An arginine on a helix, flanked by leucines and a phenylalanine, puts a positive charge beside a greasy patch on the target, an L,D-TPase catalytic domain-containing protein from unclassified Alphaproteobacteria.

The target sequence is: MALHVPPTPVNTSKAASSKVDYIVVQKQARLLSLWKDGRVLRTYSVMAMGENPVGHKVYEGDERTPEGQYYIDEKHVSQNFQKFLGISYPNQQDSLLAKRFGVSPGGQVGIHGDRGGMSGFFQRYDRNWTDGCLAIRNKDIEEVYSLVEVGTPILIKP

The starting design, a 66-residue minibinder, is: DKLDEFYKKYLQLLKNYPGMSDKEIMEAKFELFQAYKDDFEKSDDEADQIFYNKLQNQFELYFKSQ

Co-folded model of the target and the binder:
């Protein structure tokens, strides 16, 4: 007879009934954190970002990861990267800047897993191989994908 | 517009000059920014103020990490 299971942490019960409130990315620290109820729920290492990791994304092809306030605007299964969560780049500020510069701001920025196989192995040693996307481990993208809904705010800090 | 000149020069820096390190590029951005700082402070253009703030934050973080 099982007299009792140790109390399930309150987080387990909340995780079953709750979604993350927002995501914070710290580019310099290479951290992606999921937040719930004013507390960090999960933290993941960012394995790769844009090939030009310093500075805000300004134009299509500059290989920089954007900085600023966005939201998750789509989700899909990716054969090459496990899962993909799209980020709402460009936002209104990015569009104003691109116009001021006379360039296209680009798009197609998101959070995804690593490439599989031998190519994925070698790319994990190059911390700046994406076109501006945030790459995390495949096991981590599975969890993030399950906890994050379309519309979830994301703040990307330098 | 004096800041039009700034934005054209800044785009040239963003394209990564051959033979320059990331440190050299950042320092060149800072020198360019310093040359136009008064023009940024006088501008009432929303995009100029957005970019001014982003540059100040970028330089602050960079110099703290040195």
């Amino acid at each position: 007879m099982a007299l009792h299971v140790p109390p399930t942490p309150v987080n387990t019960s909340k995780a079953a009934s709750s979604k993350v409130d927002y995501i914070v990315v710290q580019k310099q620290a290479r951290l992606l954190s999921l937040w719930k109820d004013g507390r960090v729920l999960r933290t993941y290492s960012v394995m790769a970002m844009g090939e030009n990791p310093v500075g805000h994304k300004v134009y299509e092809g500059d290989e920089r990861t954007p900085e600023g306030q966005y939201y998750i605007d789509e989700k899909h299964v990716s054969q090459n990267f496990q899962k993909f969560l799209g980020i709402s780049y460009p936002n209104q500020q990015d569009s104003l800047l691109a116009k001021r510069f006379g360039v296209s701001p680009g798009g197609q920025v998101g959070i995804h897993g690593d490439r599989g196989g031998m190519s994925g192995f070698f790319q994990r040693y190059d911390r700046n191989w994406t076109d501006g996307c945030l790459a995390i481990r495949n096991k981590d993208i599975e969890e993030v994908y399950s906890l994050v809904e379309v519309g979830t705010p994301i703040l990307i800090k330098p | 517009d004096k800041l039009d000149e700034f934005y054209k020069k800044y785009l040239q820096l963003l394209k990564n000059y051959p033979g320059m390190s990331d440190k050299e590029i950042m320092e060149a951005k800072f020198e360019l920014f310093q040359a136009y700082k008064d023009d940024f402070e006088k501008s009432d253009d929303e995009a100029d103020q957005i970019f001014y703030n982003k540059l100040q934050n970028q330089f602050e973080l960079y110099f703290k990490s040195q």

Every structure and binding verdict here comes from computation, not experiment. At the start, binder helices 1 and 3 cover target L96, L97 and F101, while binder D1, D4 and D48 pair with that arginine, R100. Each mutant is made from the template, the best design so far.

Does D45E/E46M/F51A/K54H undermine what the template already does well? Yes, predicted binding falls sharply, and the mutant cannot be placed reliably on the target. In the template's helix 3, E46 lies against target L96, F51 covers target L97 and F101, and K54 meets target H56 while hydrogen-bonding to the backbone of target E67. Losing the phenyl ring or the lysine's reach is plausibly costly, though no replacement is isolated.

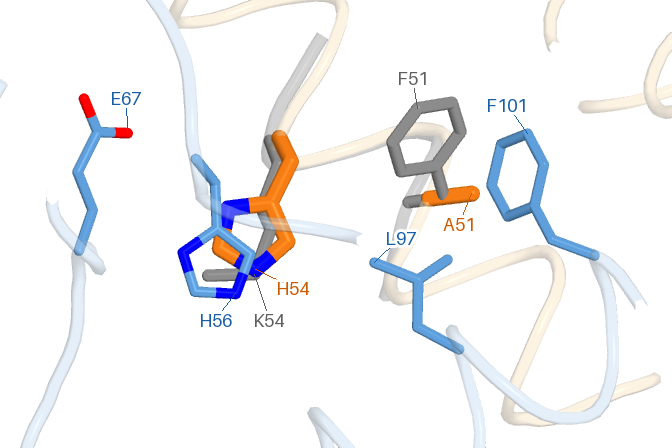
K54H and F51A are shown near target H56, E67, L97 and F101, with old side chains gray, new ones orange and target residues blue. These views use one predicted model apiece and draw its polar contacts as dashes; the text follows the consensus of the predictions, so the two can differ.

Can P18K/Q34L/A47V/N57I be regarded as beneficial? Yes, predicted binding improves, and this mutant becomes the template. On helix 3, V47 keeps alanine's contacts with target L96 and R100 and adds L97, while I57 grazes target P158. Binder positions 18 and 34 make no lasting contact. Elsewhere, binder K15 gains target Y59 and binder E46 leaves target L96. Valine may fill the greasy patch better, but the credit belongs to the set.

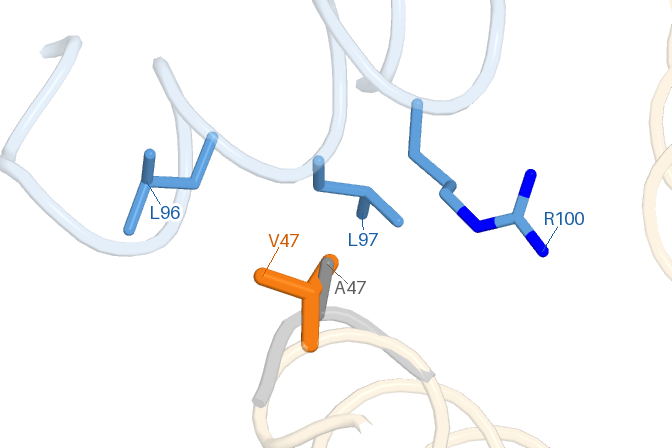
A47V is shown with target L96, L97 and R100.

Should D45S/I50W be avoided? No, it boosts predicted binding, and both replacements join the template. On helix 3, I50 touches only target Q93, whereas tryptophan's broad ring spans Q93 and L97. In the preceding loop, S45 gives up a faint contact with target R100. The added packing is the likelier source of the gain.

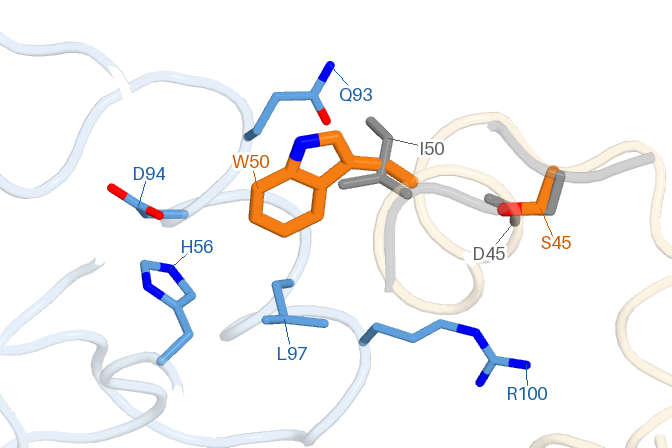
I50W and D45S are shown with target Q93, L97 and R100.

Does Y10G/Y17E undermine the template? Yes, modelled binding weakens. Binder loop residue 17 gains a salt bridge to target R64, but G10 retains little of tyrosine's packing against target F101, and binder L14 loses its backbone hydrogen bond to R64. Glycine may also loosen helix 1.

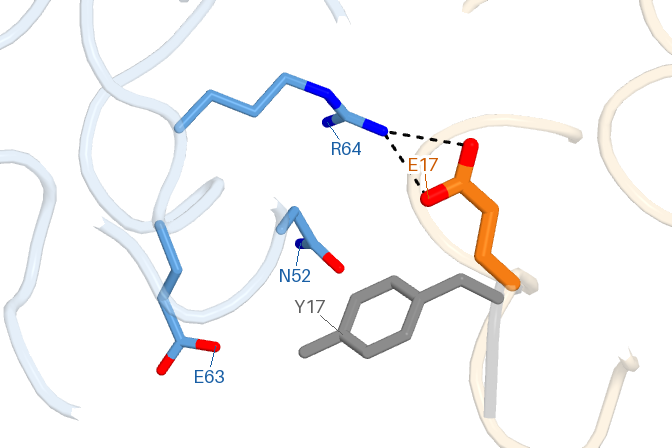
Y17E is shown with target N52, E63 and R64.

Is Y17F/E46D beneficial for engaging the target? No, it is predicted to be inconsequential, so the template stays. Neither ring at binder position 17 holds the target steadily. The shorter D46 loses glutamate's hydrogen bond to target Q93, suggesting that this bond contributes little.

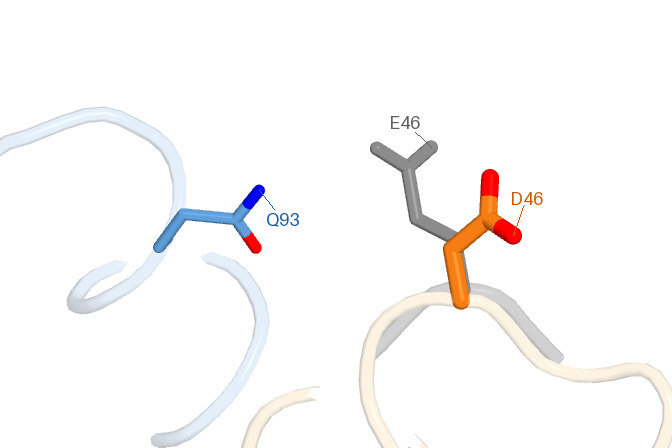
E46D is shown with target Q93.

Should Y17S/Q58N be avoided? Yes, computed binding drops. On helix 3, N58 trades glancing contacts with target G55 and H56 for a hydrogen bond to E67 and packing against P158, while binder S17 brushes target R64. However, binder L14 shifts from target F101 to Y59, which may outweigh those gains.

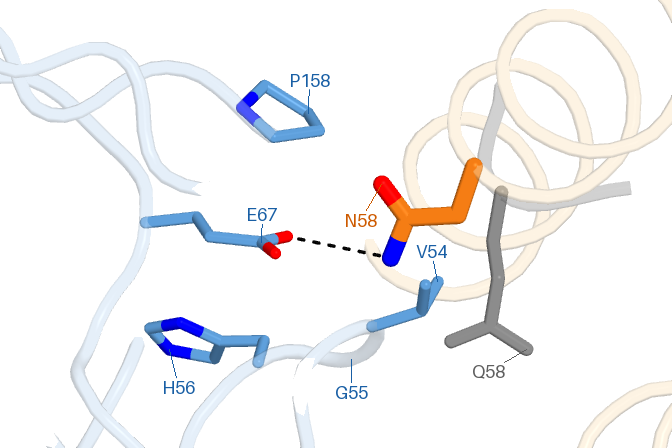
Q58N is shown with target G55, H56, E67 and P158.

Does L3M/L11D/Y17R/V47A undermine the template's hold? Yes, severely in the prediction, which finds no dependable binding arrangement. Template L11, on helix 1, nestles among target Y59, F101 and V103, where burying a charged aspartate is probably expensive. V47A also trims a side chain resting on target L96 and L97, whereas binder L3 and Y17 have little contact to lose.

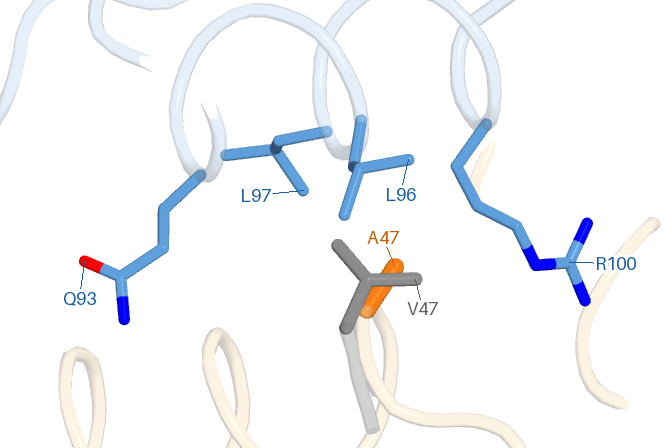
V47A is shown with target Q93, L96, L97 and R100.

Can L3M/K15R/E46S/F51N count as beneficial? No, it is predicted to be highly detrimental, leaving the binder's placement uncertain. In the template, K15 leans on target Y59 and E46 bonds to target Q93. The chief suspect, though, is F51N, which offers a small polar amide to the nonpolar target pair L97 and F101.

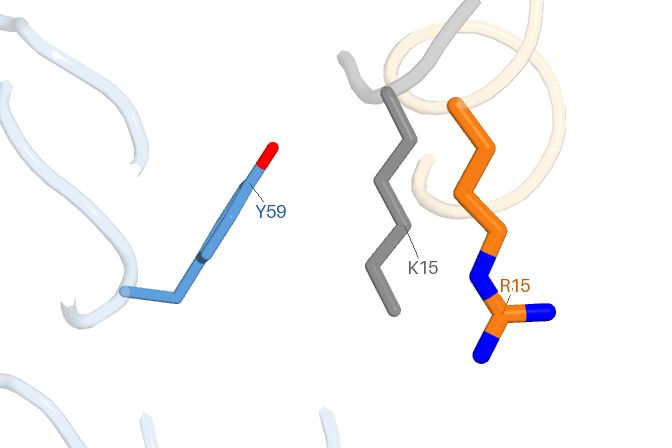
K15R is shown with target Y59, the mutant overlaid on the template's pose.

Should D4W/Y7F/Y10M/L61N be avoided? Yes, predicted binding drops steeply, and the binder shifts position. On helix 1, F7 and M10 keep the tyrosines' partners, but W4 forfeits the salt bridge to target R100. On helix 3, N61 only skims target P158, where leucine sits snugly. Either loss could contribute.

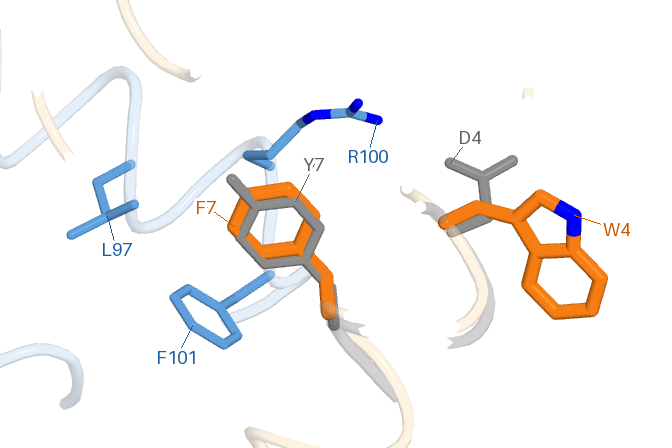
Y7F and D4W are shown with target L97, R100 and F101.

Does Y17S/D22K undercut the template? Yes, binding is expected to weaken. Previously without steady partners, binder position 22 on helix 2 now meets target V54, and position 17 grazes target R64. Binder L14 again leaves target F101 for Y59, hinting that serine in the loop disturbs the neighbouring helix.

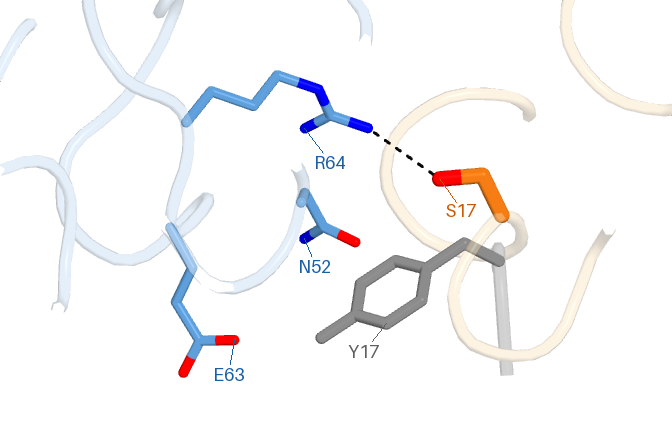
Y17S is shown with target N52, E63 and R64.

Is Y17S/F51M beneficial? No, modelled binding is much poorer. Binder M51 still contacts target L97 and F101, and S17 hydrogen-bonds to target R64. Yet binder L14 trades target F101 and its backbone bond to R64 for Y59, and binder W50 slides from target L97 to L96. The surrounding packing seems to suffer.

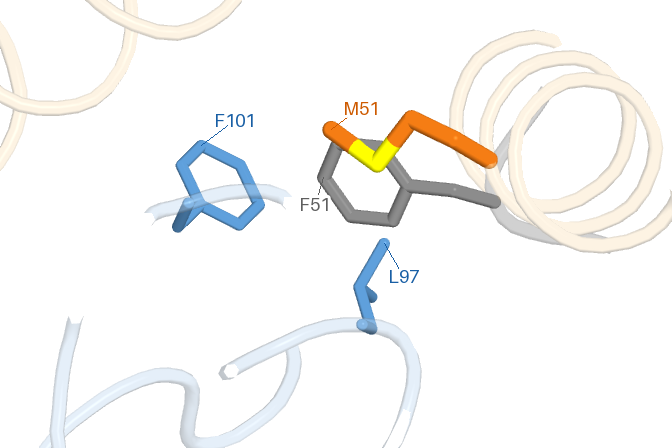
F51M is shown with target L97 and F101.

Should D22K/F51M be avoided? Yes, computed binding falls a long way. Binder K22 finds no steady partner, and M51 scarcely reaches target L97 and F101. Binder L14 and K54 lose their packing against target F101 and H56, respectively, and new binder loop contacts with target E63 and R64 do not compensate. Flexible methionine appears a poor substitute for the flat ring.

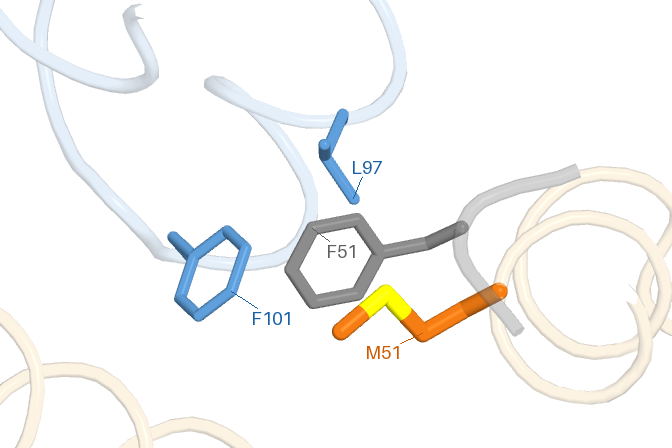
F51M is shown beside target L97 and F101.

Does Y10I/Y17G/K29Y/I57Y undermine the existing interface? Yes, predicted binding declines, which the replaced residues' contacts do not explain. Binder I10 keeps target F101, Y57 settles against target P158, G17 has no steady partner, and K29Y removes a like charge near target R64. Elsewhere, binder D22 gains target V54, but binder L14 loses F101, a possible cause.

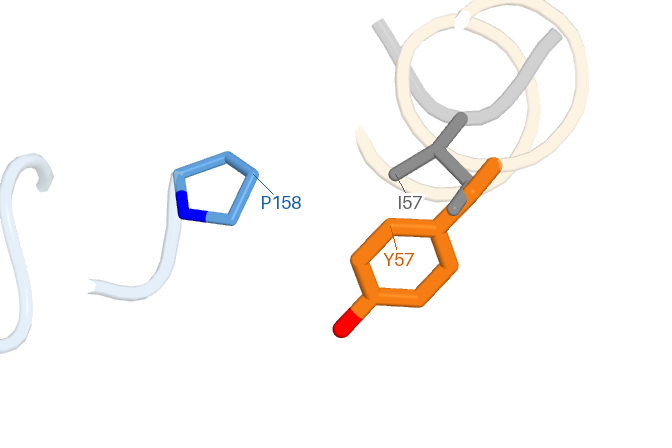
I57Y is shown with target P158.

Can D1L/L3R/L14M/K15I be regarded as beneficial? No, it is computed to be detrimental. At the binder's N-terminus, L1 abandons a salt bridge to target R100, and R3 brings a positive charge close to that arginine. Along helix 1, M14 adds target Y59 but loses the backbone bond to target R64, while I15 largely lets go of Y59. Charge repulsion is a plausible part of the cost.

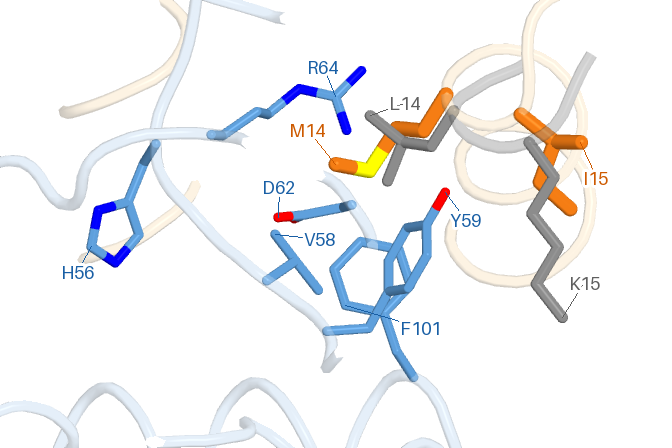
L14M and K15I are shown with target V58, Y59, R64 and F101.

Should L11F/Y17F/D48A/K54I be avoided? Yes, predicted binding plunges, and no trustworthy complex emerges. Alanine cannot reproduce binder D48's salt bridge to target R100, nor can isoleucine supply binder K54's hydrogen bond to target E67. Phenylalanine may also crowd binder L11's niche among target Y59, F101 and V103.

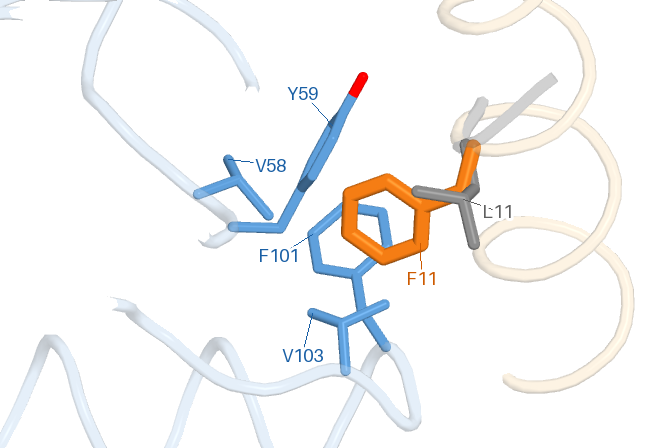
L11F is shown with target V58, Y59, F101 and V103, the mutant overlaid on the template's pose.

Does W50I/K54L undermine the template? Yes, modelled binding is far weaker. Binder I50 retains target Q93 but loses L97, and binder L54 loses both target H56 and the bond to the E67 backbone. Since earlier templates also carry I50, the missing lysine probably adds to the cost of giving up tryptophan.

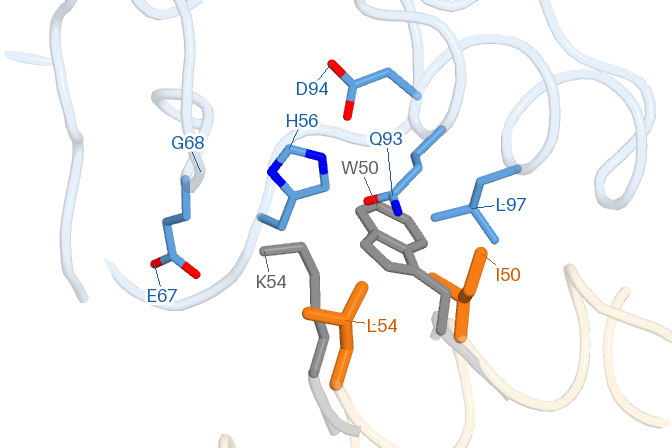
W50I and K54L are shown with target H56, E67, Q93 and L97.

The best design overall carries P18K/Q34L/D45S/A47V/I50W/N57I and is predicted to bind far better than the start, with a confidently modelled interface.

Its sequence is: DKLDEFYKKYLQLLKNYKGMSDKEIMEAKFELFLAYKDDFEKSDSEVDQWFYNKLQIQFELYFKSQ

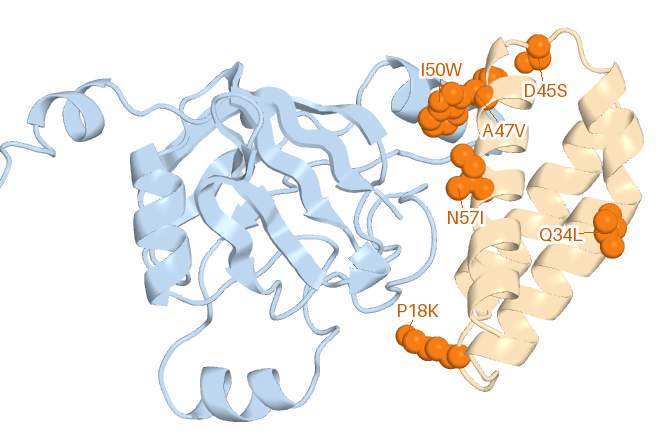
The final complex shows the target in pale blue and the binder in pale orange, with side chains that differ from the start as orange spheres.

The predictions favor nonpolar cover for target L96, L97 and F101: valine at binder position 47, aromatic rings at 50 and 51, and leucines at 11 and 14, alongside binder Y7 and Y10. Around this core, they favor acidic side chains at binder positions 1, 4 and 48 facing target R100, lysine at 54 reaching the backbone of target E67, and leucine at 61 against target P158.

Because the replacements come in groups, these preferences are inferences. With that caution, the predictions argue against removing the ring at binder position 51, burying charge at 11, shortening K54, placing positive charge near target R100, or gaining peripheral contacts while binder L14 slips off target F101.